# Designing a minibinder against a bacterial NTF2 family protein

The target is a bacterial protein of the nuclear transport factor 2 (NTF2) family, or possibly one domain of it.

Target sequence: MTRHSSAAQSVASAVHTRLLTNRQVVEDFLDLINREGRVRDAFERHVGEEYIQHSPGVANGREAAIELLTGFVSSPGFAPVVKRIVSDHDVVVTFMHLVIDSHPGGLAVVDIWRLNDSKIVEHWDVVQAVPSTSANGNSMF

The 70-residue binder starts as: SRREKERKLKMLKEMLKEVAKKFDAMEKRVKKGKGSSKDKKKALRKIRAKRFPIQFFLNLAILQVEAELQ

A model of the two together, with the target as the first chain:
């Protein structure tokens, strides 16, 4: 093992990281799920061995998340629309309007994703039903 | 009112029990029924795809009412 060999591995790792930012990882993860319905593939590609879940409505672990999201993508009227994505250091935050027939106004969902070495390893969310009225007259989006 | 929230909480918990009972029965029937392992796995995935979003929303509703009653 030489310094050149170690430097070459570092360059290859840097090129890989340059190809996908943390934001791009989450974008591709959500695209696989929301547009393509490929939930298990999305987890295999982008989720690390550890997956720490903080959403109180779902059981801990990768399999529970996969089963839940597979249910969502199969649900009548499922048509999520990502409204904002913010990335800072190891965290990506997504804000979306989850259109789904079970909820006439849809849901406002904020997801917080933590990444390590370009893999998703931790998840939080806040979920709120979209009300039909507003004190300010603006949509939630 | 607190009484209305307590009634709602009781109703939601009963709904979750009934939903779980219904889906448990559906899954048991698939597991004990005829068919290849591949066919059974496919049928279970369909049942669970309906089950888990329903349970997710019930869990969140229960937790929200519990928080309001603290």
């Amino acid at each position: 093992m030489t310094r050149h060999s170690s430097a070459a591995q570092s360059v290859a790792s840097a090129v890989h990281t340059r190809l996908l930012t943390n934001r791009q990882v989450v974008e591709d993860f959500l695209d696989l799920i929301n547009r393509e319905g490929r939930v298990r593939d999305a987890f295999e590609r982008h989720v690390g061995e550890e997956y720490i879940q903080h959403s109180p409505g779902v059981a801990n672990g990768r399999e529970a998340a996969i089963e839940l999201l597979t249910g969502f993508v199969s649900s009548p009227g499922f048509a999520p629309v990502v409204k904002r994505i913010v990335s800072d250091h190891d965290v990506v935050v997504t804000f979306m309007h989850l259109v789904i027939d079970s909820h006439p106004g849809g849901l406002a969902v904020v997801d917080i994703w933590r990444l390590n070495d370009s893999k998703i390893v931790e998840h939080w969310d806040v979920v709120q039903a979209v009300p039909s009225t507003s004190a300010n007259g603006n949509s939630m989006f | 009112s607190r009484r209305e929230k307590e009634r709602k909480l009781k109703m939601l918990k009963e709904m979750l029990k009934e939903v779980a009972k219904k889906f448990d029965a559906m899954e048991k029937r698939v597991k004990k029924g005829k068919g290849s392992s591949k066919d059974k796995k496919k049928a279970l995935r369909k049942i669970r795809a309906k089950r888990f979003p329903i349970q997710f929303f019930l869990n969140l509703a229960i937790l929200q009412v519990e928080a309001e009653l603290q």

The site combines a helical face of the target (R40, E63, A64, E67, L68, T70, G71, F72), strand residues (L107, D125, V127 to A129) and loops (S55 to V58, I100, S102, H103). The binder meets it with its second helix, which holds R48, F52, P53, F56, F57, N59, L60 and L63.

The structures and binding outcomes here are all computed, with no affinity measurements behind them. Edits always refer to binder residues, and each trial modifies the current lead, initially the starting design.

## Trial 1

The binder's P53 rests on target G71 and F72, and its F57 on F72, H103 and L107. Is P53->S/F57->L predicted to be a weaker or stronger partner?

Much weaker, it appears, and the edits are dropped. The variant has no reliable pose. Both edits shrink the nonpolar surface facing target F72, which may explain the loss.

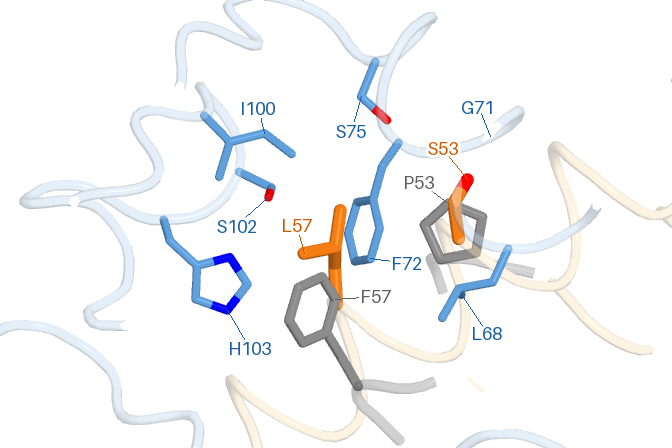
P53->S/F57->L near target G71, F72 and H103, with old side chains gray, new ones orange and target residues blue. In every panel, a dashed line is a polar contact in that particular model; some don't hold up in repeat predictions, and the text doesn't count them.

## Trial 2

The binder's R48 forms a salt bridge with target E67, while F57 lies against F72, H103 and L107. Does R48->Q/F57->H leave predicted binding better or worse?

Far worse, with no convincing placement on the target. Glutamine lacks arginine's charge and histidine is more polar than phenylalanine, so either could be responsible.

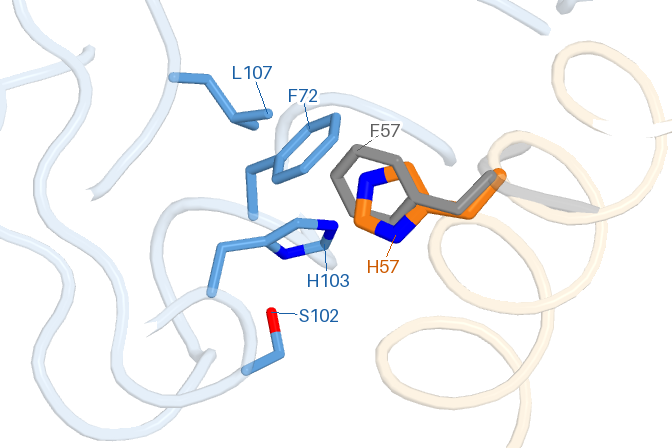
F57->H beside target F72, H103 and L107, with the variant overlaid on the earlier design's pose.

## Trial 3

The binder's A49 only grazes target T70, G71 and S74, whereas F57 packs against F72, H103 and L107. Is A49->L/F57->P expected to gain affinity?

No, predicted affinity falls sharply and the pose is uncertain. Proline removes the aromatic ring and a backbone hydrogen-bond donor, probably disturbing a helix that already has a proline at 53.

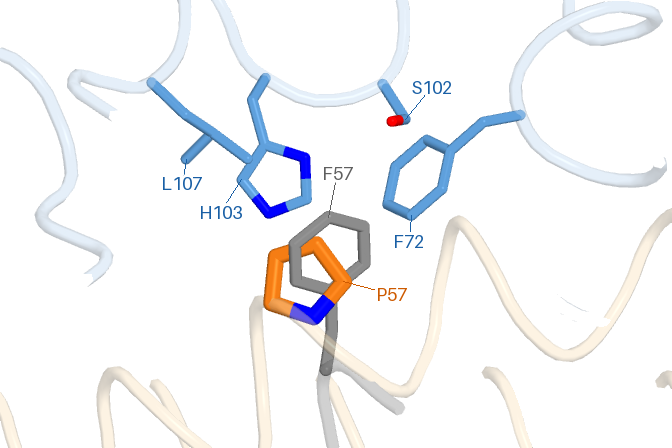
F57->P with target F72, H103 and L107.

## Trial 4

R48->H/F57->S replaces the binder's partner for target E67 and its ring against F72, H103 and L107. Is it correct to say that the modelled variant outperforms the current lead?

No, it underperforms badly and finds no dependable pose. Histidine is short and mostly uncharged, and serine is probably too small and polar to cover the patch around F72.

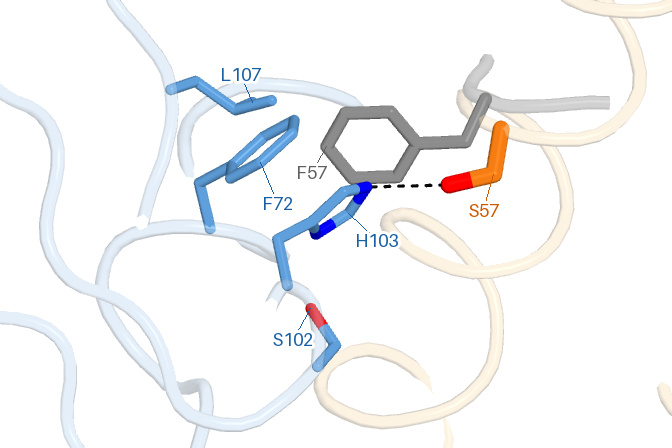
F57->S with target F72, H103 and L107.

## Trial 5

The binder's F52 lies on target E67 and L68, and F57 on F72, H103 and L107. Does F52->T/F57->L make a weaker or stronger predicted partner?

Weaker, it appears. Both new residues keep their predecessors' partners, and binder Q64 gains a hydrogen bond to the target's V127 backbone. However, binder R48 loses its salt bridge and L60 leaves target G57, which may outweigh that gain.

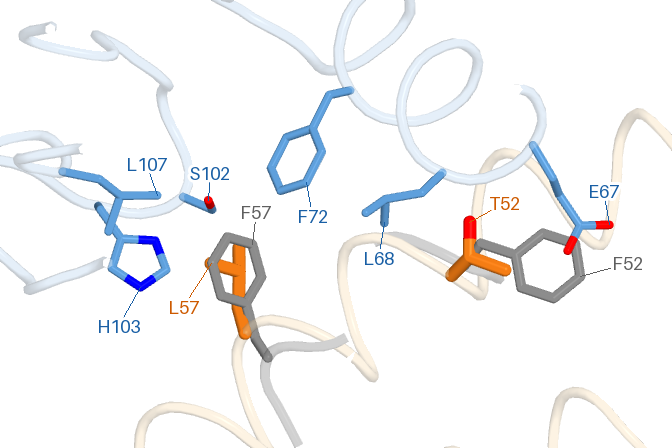
F52->T/F57->L with target E67, L68, F72, H103 and L107.

## Trial 6

The binder's R3, on its first helix, has no lasting target contact, while F52 touches target E67 and L68. Is computed binding better or worse with R3->K/F52->Y?

Worse, so the starting design remains the current lead. K3 stays clear and Y52 keeps both partners. Binder F56 gains target V58 as L60 loses G57, a small exchange that does not explain the decline.

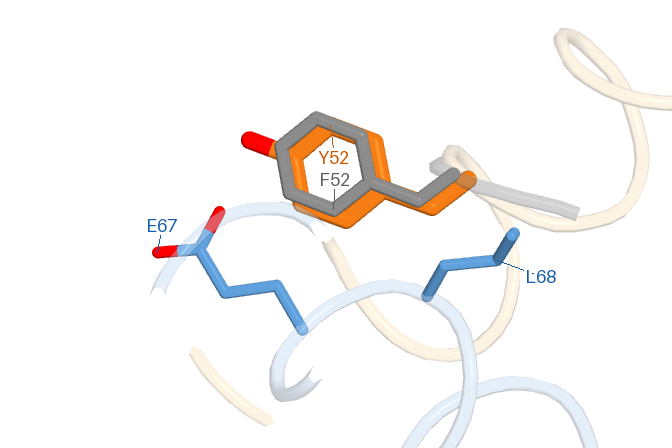
F52->Y beside target E67 and L68.

## Trial 7

The binder's F57 touches target F72, H103 and L107, and A61, a helical turn along, has no steady partner. Does F57->L/A61->D raise predicted affinity?

Yes, greatly, and this variant becomes the current lead. L57 keeps F72 and H103, while D61 hydrogen-bonds to H103. Binder R45 now pairs with target E63, though close to the like-charged R40. Binder R48 trades its E67 salt bridge for packing, and L60 and L63 leave target G57 and P56.

Aspartate suits histidine's hydrogen-bond donor and may anchor the helix. Since L57 also appeared in two losing variants, D61 is the likelier contributor, but neither edit is tested alone.

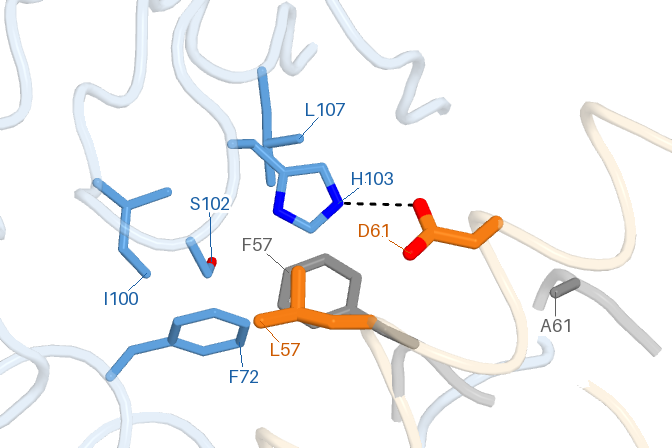
F57->L/A61->D with target F72, H103 and L107.

## Trial 8

In the current lead, D39 makes no steady contact and A49 sits against target T70. Does D39->E/A49->I outperform it in predicted binding?

No, the two are about on par, and the current lead stays. E39 remains unengaged, while I49 reaches target E67 as well as T70. The larger side chain seems to fit without adding much.

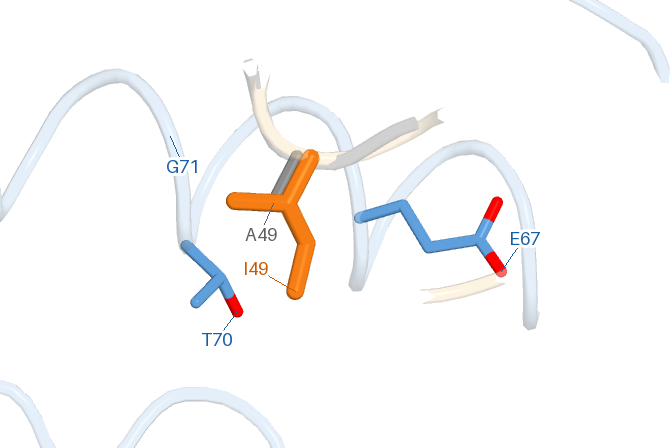
A49->I near target E67, T70 and G71.

## Trial 9

The binder's F52 now covers target A64, E67 and L68, and L60 meets strand residues L107 and V127. Is F52->P/L60->Q modelled as a weaker or stronger partner?

Much weaker. P52 keeps only L68 and Q60 only V127. Binder L57 picks up L107, but R45 and R48 disengage from target E63 and E67. Consecutive prolines may distort the helix, and glutamine probably suits the nonpolar strand patch poorly.

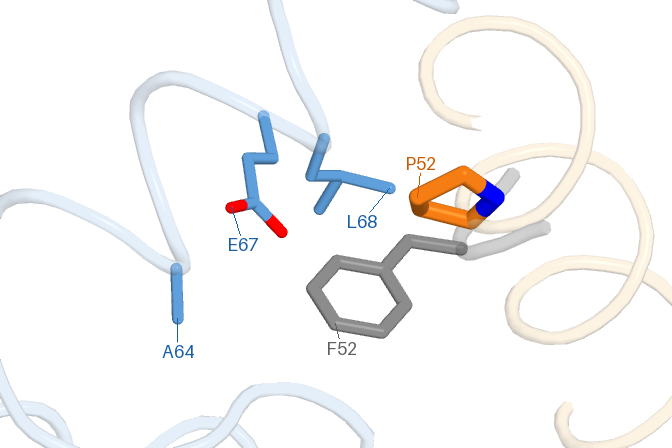
F52->P beside target A64, E67 and L68.

## Trial 10

The binder's R48 leans on target E67, and P53 nestles against L68, G71 and F72. Does R48->F/P53->E leave expected binding better or worse?

Far worse, and the binder cannot be placed with confidence. A plausible cause is that glutamate brings charge onto a nonpolar patch, although removing the positive charge beside E67 may also matter.

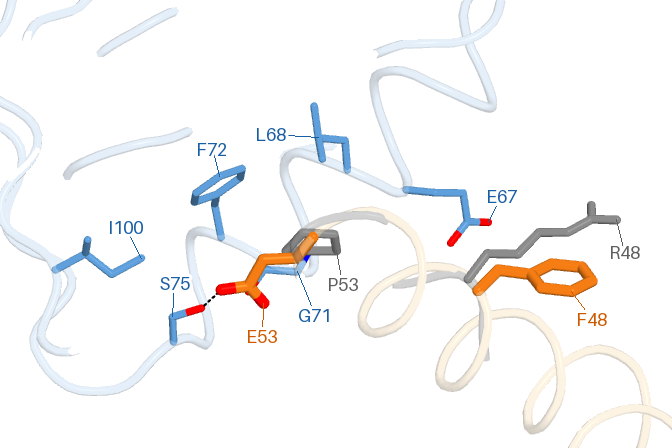
R48->F/P53->E with target E67, L68, G71 and F72.

## Trial 11

The binder's F52 contacts target A64, E67 and L68, and D61 hydrogen-bonds to H103. Is F52->V/D61->A a predicted gain in affinity?

No, it is a large loss, with no trustworthy pose. Alanine cannot make the side-chain bond to H103, which fits an anchoring role for D61. Valine, a poor helix former, could share the blame.

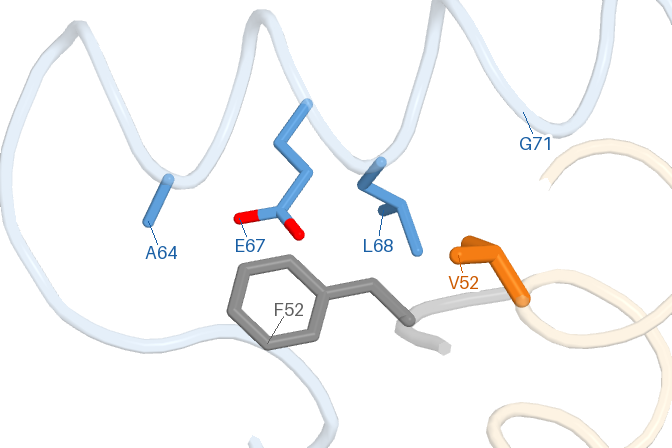
F52->V with target A64, E67, L68 and G71.

## Trial 12

F52->M/D61->E again changes the binder's ring on target A64, E67 and L68 and its hydrogen bond to H103. Would it be fair to say the variant beats the current lead in modelled binding?

No, it falls far short. M52 retains E67 and L68, but E61 holds no steady contact. Binder R48 regains its salt bridge and L63 returns to target P56, while the R45–E63, P53–L68 and L60–L107 contacts disappear. Glutamate keeps the charge, so length may matter at 61, though M52 clouds the comparison.

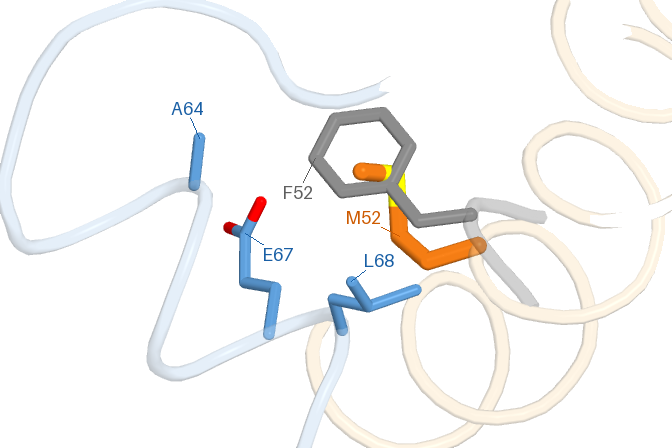
F52->M beside target A64, E67 and L68.

## Trial 13

The binder's R45 pairs with target E63 but lies near the positive R40, and its Q64 has no steady partner. Is R45->E/Q64->L a weaker or stronger partner in the prediction?

Much weaker, it appears. E45 forms a salt bridge with R40 in place of E63, binder R48 forms one with E67, and L64 stays unengaged. Meanwhile binder A49 loses target T70 and F52 loses A64. The charge reversal may shift the helix away from a better fit.

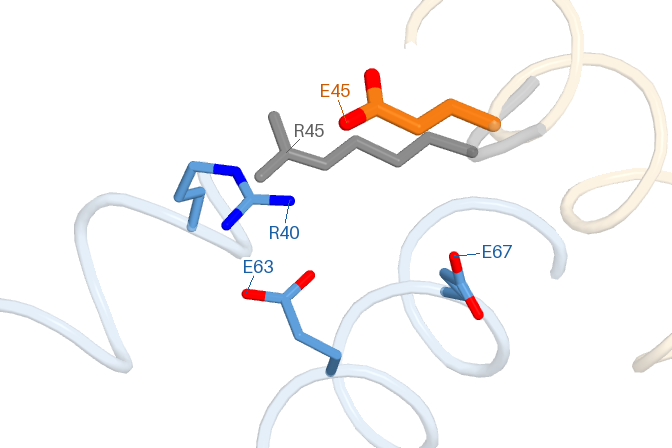
R45->E with target R40, E63 and E67.

## Trial 14

The binder's F52 spans target A64, E67 and L68, while L60 reaches L107 and V127. Is predicted binding better or worse after F52->N/L60->V?

Worse. N52 touches only L68 and V60 only V127. Binder L57 gains L107, but A49 loses target T70 and P53 loses L68. Valine may be too short to fill leucine's place, and the packing also thins along the target's helix.

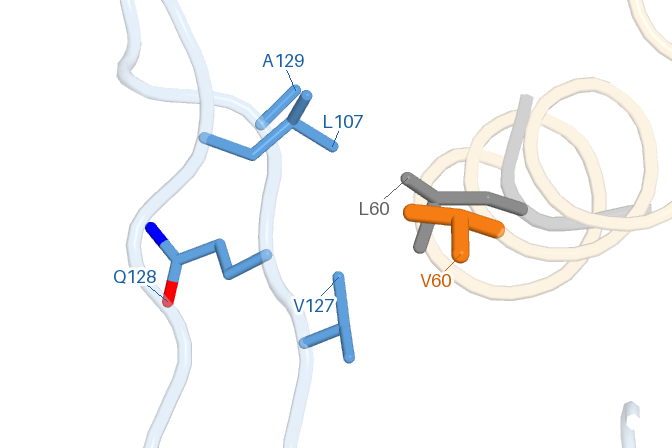
L60->V with target L107, V127, Q128 and A129.

## Trial 15

The binder's F52 rests on target A64, E67 and L68, and its terminal Q70 has no lasting contact. Is F52->Y/Q70->A expected to improve affinity?

No, predicted affinity is about unchanged, and neither edit is kept. Y52 preserves the same partners and A70 stays free. Tyrosine accompanied a decline in trial 6, so its effect may depend on the surrounding design or the companion edit.

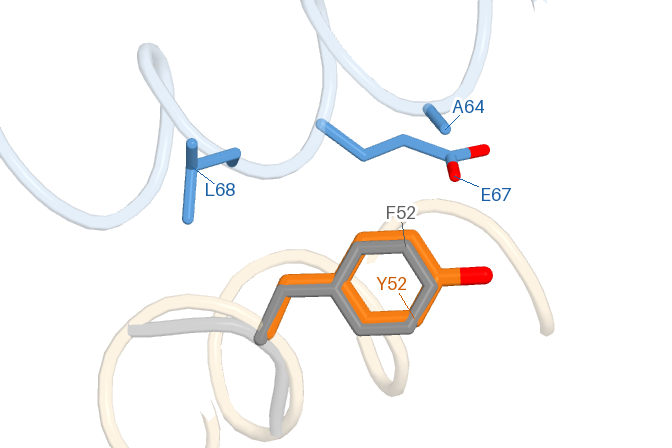
F52->Y beside target A64, E67 and L68.

## Trial 16

The binder's K21, on the first helix, makes no steady target contact, while F52 touches target A64, E67 and L68. Is it correct to say that K21->T/F52->S outperforms the current lead in computed binding?

Yes, it does, and it becomes the current lead. T21 stays off the target, and S52 keeps E67 and L68 while losing A64. Evidently the model needs no ring here, but the contacts do not explain the gain, and neither edit can be credited alone.

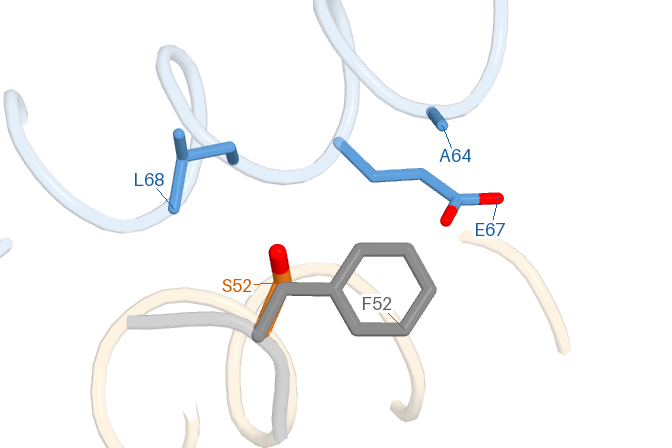
F52->S beside target A64, E67 and L68.

## Trial 17

The binder's M15, on the first helix, lacks a steady target contact, and A49 touches target T70. Is M15->E/A49->I a weaker or stronger predicted partner?

Apparently neither, so the current lead stands. E15 finds no partner, and I49 adds target E67 to T70. As in trial 8, the extra contact brings no clear benefit.

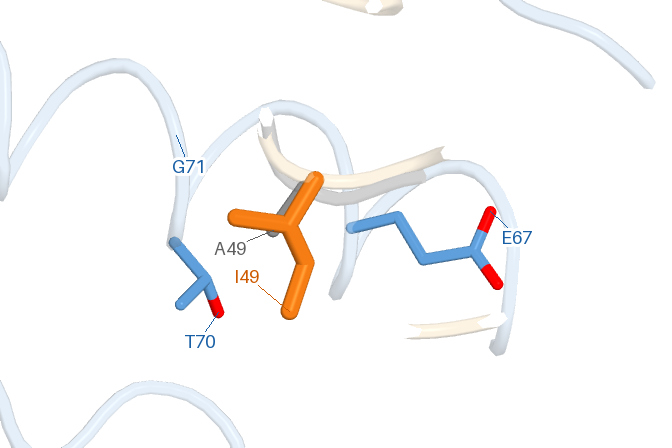
A49->I near target E67, T70 and G71.

## Trial 18

The binder's K17 is another first-helix residue without a steady partner, and A49 still sits on target T70. Does K17->A/A49->I leave modelled binding better or worse?

Neither; it looks about equal, and the edits are set aside. A17 stays clear while I49 again touches E67 and T70. The same result with different companion edits suggests that isoleucine is simply tolerated at 49.

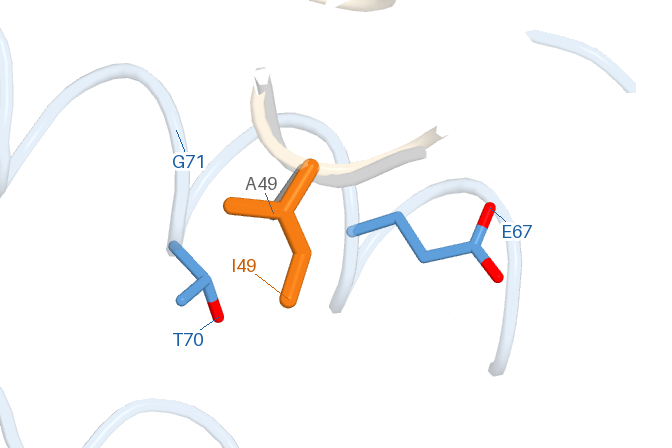
A49->I with target E67, T70 and G71.

## Trial 19

The binder's P53 fits against target L68, G71 and F72, and L57 against F72 and H103. Does P53->E/L57->E increase predicted affinity?

No, it reduces it greatly and leaves no credible pose. Burying negative charges around the ring of F72 would be costly, which probably accounts for the result.

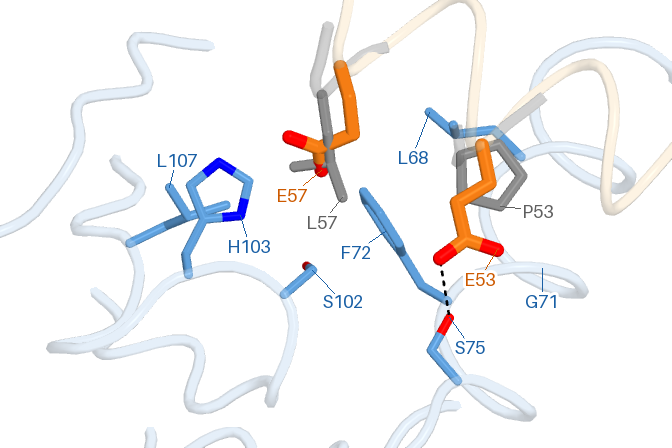
P53->E/L57->E with target L68, G71, F72 and H103.

## What this target wants from a binder

The best design overall comes from trial 16 and carries K21->T/F52->S/F57->L/A61->D. It is predicted to bind far better than the start, with a confidently modelled interface.

Final sequence: SRREKERKLKMLKEMLKEVATKFDAMEKRVKKGKGSSKDKKKALRKIRAKRSPIQFLLNLDILQVEAELQ

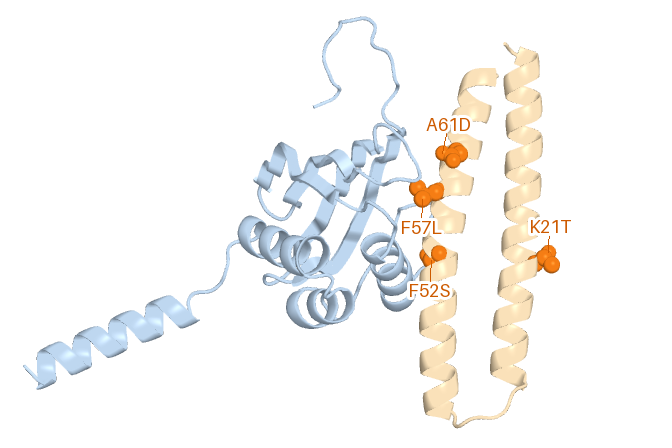
The whole final complex, with the target pale blue, the binder pale orange and side chains that differ from the start as orange spheres.

The predictions favor a helix with a nonpolar center. Binder P53, F56 and L57 surround target F72, with F56, never edited, also reaching G57, V58, L68 and V127. Leucine at 60 continues the packing onto V127. Beside this center, the predictions favor a short aspartate at 61, hydrogen-bonded to target H103.

Along the target's helical face, they favor keeping binder R45 paired with E63 and R48 against E67. Position 49 accepts alanine or isoleucine. Serine serves at 52 in the best design, although results there follow no simple rule of size or polarity.

Since every trial pairs two edits, the warnings are inferences. The predictions argue against polar or charged residues at 53 and 57, added prolines in the binding helix, a shorter or polar residue at 60, alanine or glutamate at 61, and charge reversal at 45. An extra contact or salt bridge does not by itself promise better predicted binding.